Mutations in a nanobody designed against profilin

Target, profilin from Eumetazoa: MSWQTYVDTNLVGTGNVSKAAIIATGNGALWAKSGDFNLSEEEAGNIAKNISNPSSFQAAGAKVEKEKYIFLRAKEDDGPVVYMKKGESGMCIVKCTQCILVGLYNPPIQPGNCNNVVEKLGEYLRNSGY

Starting nanobody, numbered sequentially along the chain: QVQLVETGGGLVQAGGSLRLSCAASGRGADRLVMAWFRQAPGTEREFVALIDAMQATEYADSVKGRFVISRDNDKNMAYLQMNSLKSEDTAIYYCGATRKVIIGGPDDPSKYTYWGQGTQVTVSS

In silico complex, binder last:
């Protein structure tokens, strides 16, 4: 497998994730992304910096494609998982051991369907040591 | 502790089709990366196709467009549909598996922890 295969097949290719990226823990270095996802190095780095302390997103949110997403909630016991919103759009961020999954949704995609897809891949990768 | 059993091999005429099955059992079988390799006499095992627990697939160039790998996660089964068979597809086909995600180099047999007994596929002209 390549990391691009997981992005294209198991994230965007499900029809439940609009844009996706896999970035390294720590520095946010890009492993793979959907071709239309304009995730900057600074945006990826800020996500990687803050994901281990999800409450840090409460005050400042997170920017992706230069748009601010507002913190909704986090699941600490899953590694963590962070849910964020921008109007009817949003994103799901899943921290694994070595990488972080970022999945965006836009209408008509339902938030829960995107969240389930991103979290399912995240659980698989985390249990495999990534 | 993981056991793999291949079935579905046999004799088939060139241009024909065959479907191989690999049944996985044991602890953690539901999370295996499963692959097909093949070995003709006097050669090394050759990668054919891979499918992981998330249904992501990879194929050797020699079989792309002719072979389709699939799996049933509820039954821990992997399948290899082989179409448009050629005499050079004659080999013993082995199911291999590992619990580890394979990033790059799926063709390296040392990455696979578990192996089945093999099933013979013979393609006659």
């Amino acid at each position: 497998m390549s990391w691009q295969t997981y992005v294209d097949t198991n994230l965007v290719g499900t029809g439940n994730v609009s844009k996706a990226a896999i970035i390294a823990t720590g520095n946010g270095a890009l492993w793979a992304k959907s071709g239309d996802f304009n995730l900057s190095e600074e945006e990826a780095g800020n996500i990687a910096k803050n994901i281990s302390n999800p409450s840090s997103f409460q005050a400042a949110g997170a920017k992706v494609e230069k748009e601010k997403y507002i913190f909704l909630r986090a699941k600490e016991d899953d590694g963590p998982v962070v849910y964020m919103k921008k109007g009817e759009s949003g994103m799901c961020i899943v921290k694994c051991t070595q990488c972080i999954l970022v999945g965006l949704y836009n209408p008509p995609i339902q938030p829960g369907n995107c969240n389930n897809v991103v979290e399912k891949l995240g659980e698989y990768l985390r249990n495999s040591g990534y | 502790q993981v056991q793999l059993v291949e079935t579905g091999g046999g004799l088939v005429q060139a241009g024909g089709s065959l479907r191989l099955s690999c049944a996985a059992s044991g602890r953690g079988a539901d999370r295996l990366v499963m692959a097909w390799f093949r070995q003709a006499p006097g050669t090394e095992r050759e990668f054919v196709a891979l499918i992981d627990a998330m249904q992501a697939t990879e194929y050797a160039d020699s079989v792309k467009g002719r072979f389709v790998i699939s799996r049933d996660n509820d039954k821990n089964m992997a399948y290899l549909q082989m179409n448009s068979l050629k005499s050079e597809d004659t080999a013993i086909y082995y199911c291999g598996a590992t619990r580890k995600v394979i990033i790059g180099g799926p063709d390296d047999p040392s990455k696979y922890t578990y192996w089945g007994q093999g099933t013979q596929v013979t393609v006659s002209s």

All structures and binding effects described here are computed predictions, and would have to be checked by experiment.

Design 1. The L50W mutation in CDR2 gives a much poorer predicted binder than the starting sequence. Nanobody Leu50 rests against profilin Met1, the first residue of the target chain. With tryptophan, the complex cannot be modelled reliably, perhaps because the broad, rigid indole crowds that terminus. The starting sequence remains the parent.

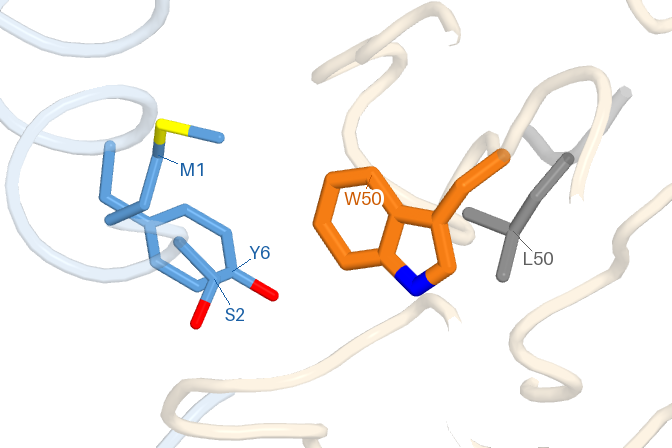
L50W near profilin Met1, Ser2 and Tyr6, with the old side chain in gray, the new one in orange and target residues in blue. Dashes in these pictures mark polar contacts in a single prediction; a bond that most other predictions lack is treated as absent in the text.

Design 2. With G104P in CDR3, the nanobody comes out far behind in the prediction. Gly104 makes a main-chain hydrogen bond with the backbone of profilin Met1. Proline has no amide hydrogen to donate and restricts the shape of the loop, either of which could explain why no dependable binding geometry emerges. Glycine is kept.

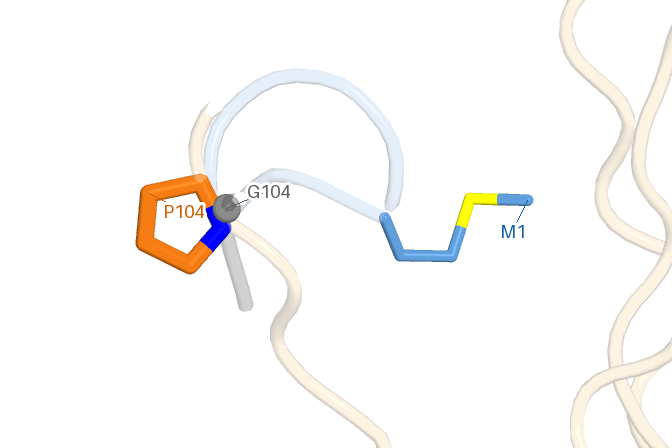
G104P beside profilin Met1.

Design 3. V101Y, also in CDR3, makes the nanobody a far poorer predicted binder. Val101 nestles among profilin Tyr6, Tyr124, Ser128 and Tyr130, where the target's two terminal regions meet. The tyrosine variant has no well-defined placement, suggesting that this largely aromatic site lacks room for another ring. The parent sequence is unchanged.

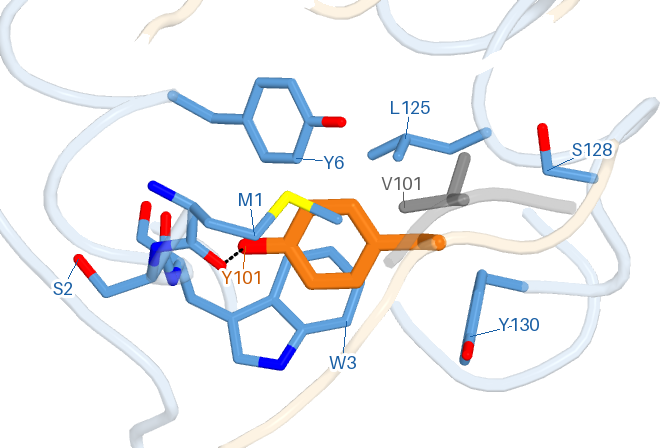
V101Y with profilin Met1, Ser2, Trp3, Tyr6, Leu125, Ser128 and Tyr130.

Design 4. The CDR1 mutation V33Y leaves the design well behind the parent sequence in the prediction. Val33 only grazes profilin Tyr124, yet replacing it makes the whole complex uncertain. The loss of so faint a contact is an unlikely cause; the larger side chain may instead displace neighbouring binding loops. Valine stays.

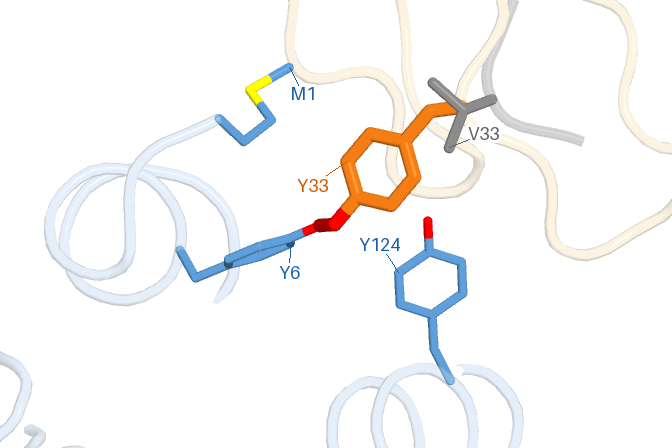
V33Y near profilin Met1, Tyr6 and Tyr124.

Design 5. Combining V101P and I103S in CDR3 yields a much poorer predicted binder. In the parent sequence, Val101 fills the site around profilin Tyr6 and Tyr124, while Ile103 lies against profilin Trp3 and Tyr130. The variant cannot be positioned with confidence. Proline may distort the loop and serine offers less nonpolar surface, but their effects cannot be separated. Both are discarded.

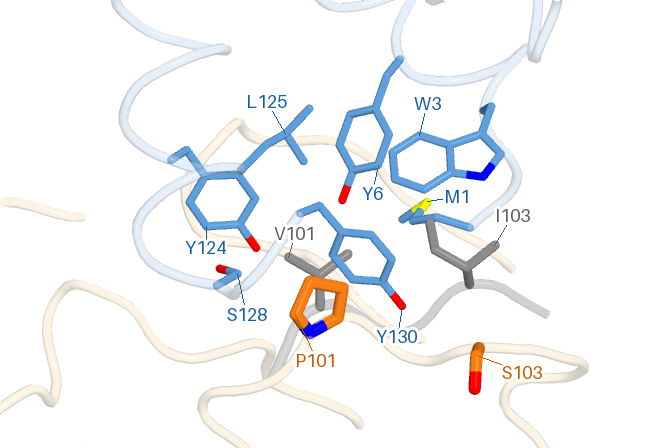
V101P and I103S laid onto the earlier design's pose, with profilin Met1, Trp3, Tyr6, Tyr124, Leu125, Ser128 and Tyr130.

Design 6. R31Y in CDR1 comes out behind in the prediction. Arg31 brushes profilin Glu123, Tyr124 and Asn127. Tyr31 engages more closely, hydrogen bonding to Glu123 and packing against both Glu123 and Tyr124, but nanobody Ile103 loses its contact with profilin Tyr130. That loss, or the removal of a positive charge near Glu123, may outweigh the local gain. Arginine is retained.

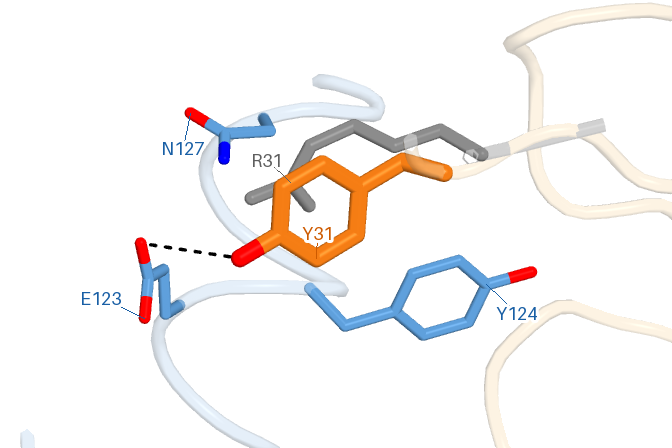
R31Y alongside profilin Glu123, Tyr124 and Asn127.

Design 7. The design carrying M54Y in CDR2 is a far poorer predicted binder. Met54 hydrogen bonds through its backbone to profilin Asn10 and lays its side chain against Lys120, Leu121 and Tyr124 on the target's C-terminal helix. No reliable complex results with tyrosine. A flexible, unbranched chain probably follows this surface better than a stiff ring, and methionine stays.

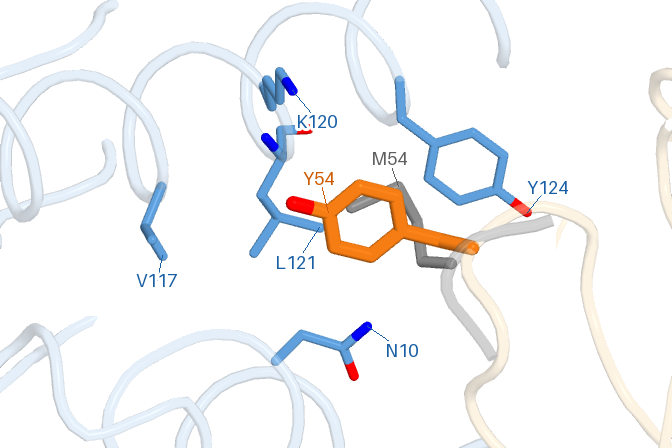
M54Y among profilin Asn10, Val117, Lys120, Leu121 and Tyr124.

Design 8. Together, I102R and I103Y put the nanobody far behind in the prediction. In the parent CDR3, Ile102 pairs its backbone with that of profilin Met1, and Ile103 packs against profilin Trp3 and Tyr130. The double mutant's binding mode is unresolved. Added charge, added bulk or both could disturb this stretch, so neither mutation can be singled out. Neither is carried forward.

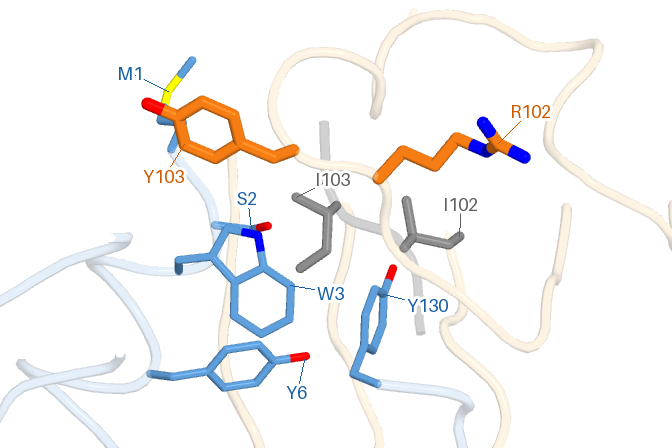
I102R and I103Y with profilin Met1, Ser2, Trp3, Tyr6 and Tyr130.

Design 9. I102L gives a poorer predicted binder. Leu102 preserves the backbone hydrogen bond to profilin Met1, and nanobody Glu58 even gains packing against that residue, so the contacts do not explain the decline. One possibility is that β-branched isoleucine better supports the loop conformation. The starting sequence is still the parent.

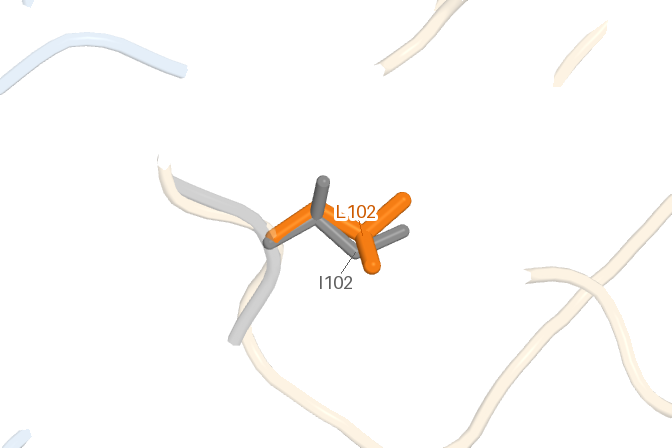
I102L, with no profilin residue close enough to be drawn.

Design 10. For D52F in CDR2, the prediction places the design far behind the parent sequence. Asp52 hydrogen bonds to profilin Tyr6 and lies against profilin Tyr124. Phenylalanine cannot make that bond and needs more space, which plausibly accounts for the absence of a credible bound model. Aspartate is kept.

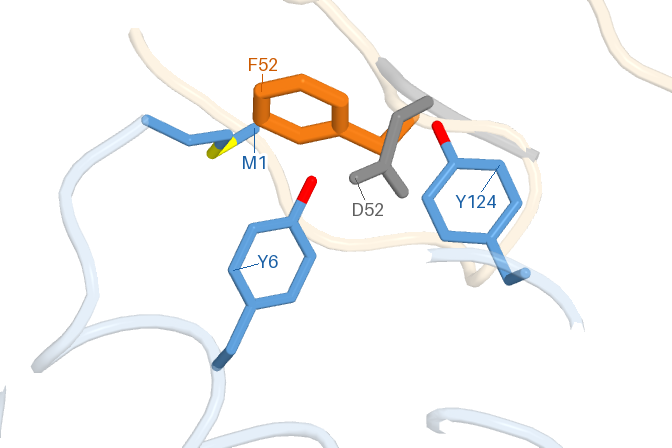
D52F laid onto the earlier design's pose, near profilin Met1, Tyr6 and Tyr124.

Design 11. The L50G mutation produces a better predicted binder. Glycine scarcely reaches profilin Met1, but nanobody Asp52 and Glu58 now pack against it, and Glu58 trades its hydrogen bond with the Met1 backbone for one with profilin Thr5. Asp52 loses its packing on profilin Tyr124, as does Val101 on profilin Tyr6. Removing the leucine side chain appears to let the target's N-terminus settle against CDR2. This design becomes the parent sequence.

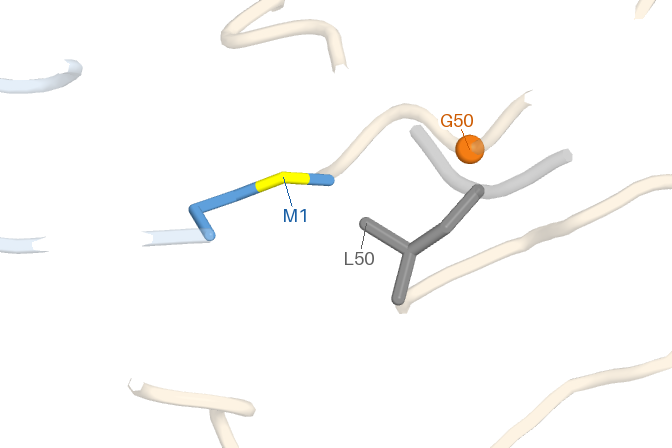
L50G beside profilin Met1.

Design 12. G50Y comes out behind the new parent sequence in the prediction. Tyr50 restores direct packing on profilin Met1; nanobody Asp52 and Ala53 gain contact with profilin Tyr124, and Val101 with profilin Tyr6. However, the Asp52 contact with Met1, the Glu58 bond to Thr5 and the Ile103 contact with Tyr6 all disappear. This partial reversal of design 11 suggests that the space at position 50 is better left open. Gly50 stays.

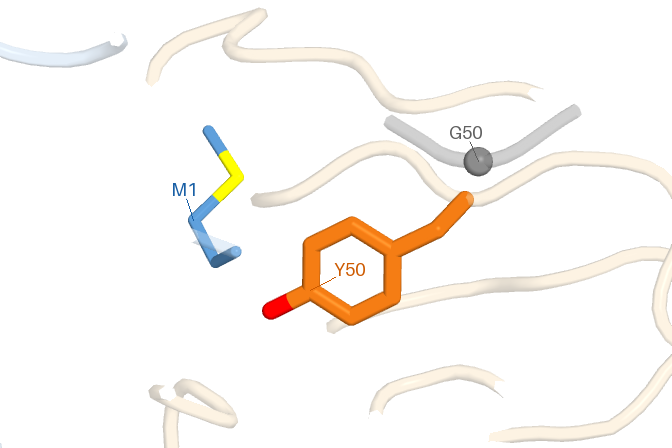
G50Y beside profilin Met1.

Design 13. Pairing M54I with T57Y in CDR2 results in a much poorer predicted binder. Met54 links profilin Asn10 with the target's C-terminal helix, whereas Thr57 only skims profilin Met1 and Thr5. The variant finds no convincing position on the target. Branching at 54 or bulk at 57 could be responsible, and both mutations are dropped.

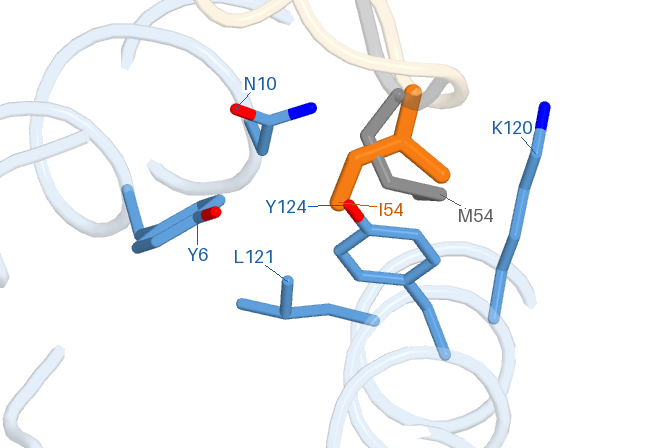
M54I with profilin Tyr6, Asn10, Lys120, Leu121 and Tyr124.

Design 14. With Q55R in CDR2 and V101I in CDR3, the nanobody comes out ahead in the prediction. Neither glutamine nor arginine at 55 contacts the target consistently. Ile101 keeps valine's packing on profilin Tyr124, Ser128 and Tyr130 and also reaches Tyr6. An extra carbon may fill this site more snugly, but neither mutation is tested alone, so the gain belongs to the pair. Both enter the parent sequence.

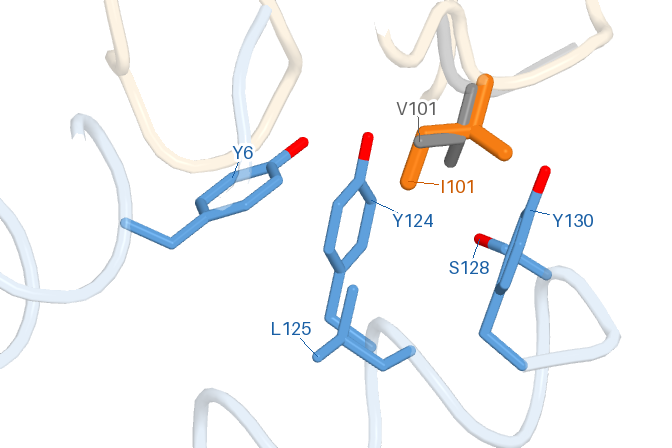
V101I among profilin Tyr6, Tyr124, Leu125, Ser128 and Tyr130.

Design 15. T57A in CDR2 makes a better predicted binder. Alanine, like threonine, sits at the fringe of profilin Met1 and Thr5, and the contacts offer no explanation. The smaller side chain may ease the local fit of the loop. Ala57 is carried forward.

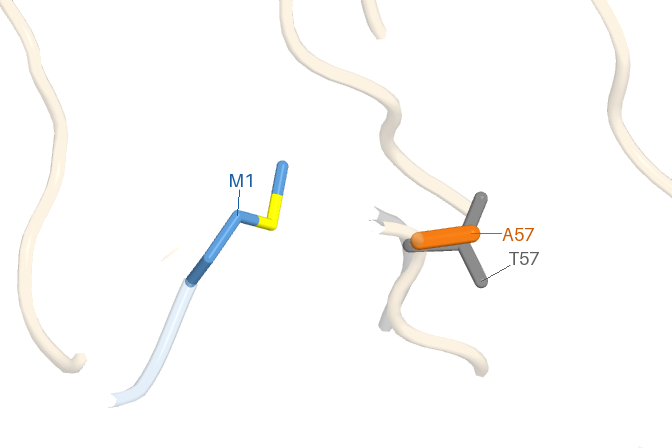
T57A near profilin Met1.

Design 16. The CDR3 mutation I102M falls behind the parent sequence in the prediction. Met102 keeps the backbone bond to profilin Met1, while nanobody Glu58 gains packing on profilin Thr5 and Pro106 on Met1. However, Gly104 loses its backbone bond to Met1, and Ile103 its contact with profilin Tyr6. As with leucine, losing the β-branch may alter how the loop sits. Isoleucine is retained.

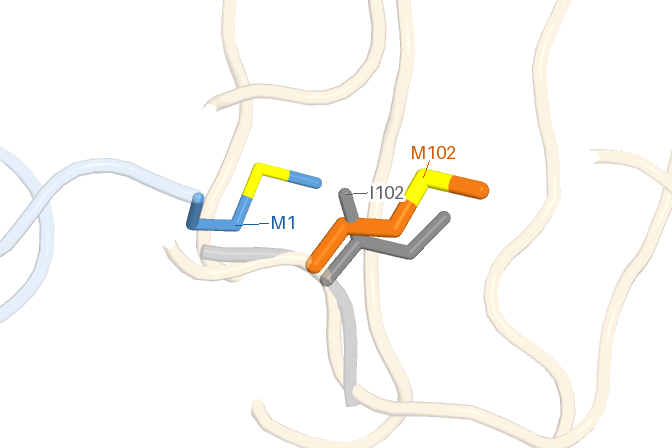
I102M near profilin Met1.

The best sequence overall is design 15, which carries L50G, Q55R, T57A and V101I. It is a far better predicted binder than the starting nanobody, and its interface is modelled with confidence.

Final nanobody: QVQLVETGGGLVQAGGSLRLSCAASGRGADRLVMAWFRQAPGTEREFVAGIDAMRAAEYADSVKGRFVISRDNDKNMAYLQMNSLKSEDTAIYYCGATRKIIIGGPDDPSKYTYWGQGTQVTVSS

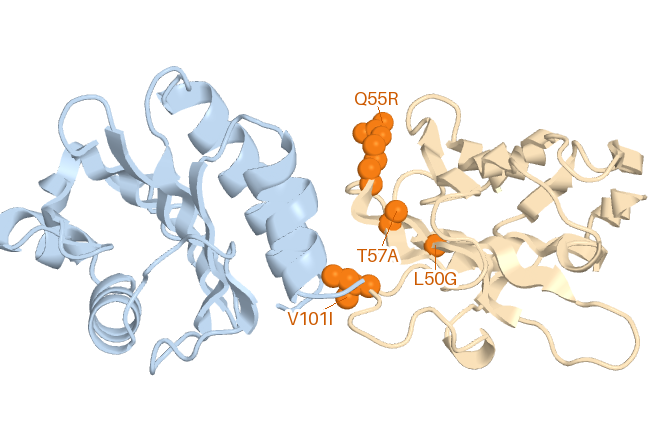
The final complex, with profilin in pale blue, the nanobody in pale orange and side chains that differ from the start as orange spheres.

On this target, the predictions favor a binder that holds profilin's N-terminus while covering the adjoining terminal helices. Nanobody Ile102 and Gly104 pair with the backbone of profilin Met1, and isoleucine is preferred at 102 over leucine or methionine. Asp52, Ala56 and Glu58 also pack around Met1. Two of these supply polar anchors: Asp52 hydrogen bonds to profilin Tyr6, and Glu58 to profilin Thr5 and the Ser2 backbone. Nearby, small residues do best, with glycine at 50 and alanine at 57.

Medium-sized nonpolar side chains appear to suit the rest of the site. Nanobody Met54 lies against profilin Lys120, Leu121 and Tyr124, with its backbone bonded to Asn10. Ile101 packs on profilin Tyr124, Ser128 and Tyr130, although its Tyr6 contact does not persist in the final model, and Ile103 covers profilin Trp3, Tyr6 and Tyr130. The predictions argue against proline at 104 and against aromatic substitutions at 31, 33, 50, 52, 54 and 101, even where a ring adds contacts of its own.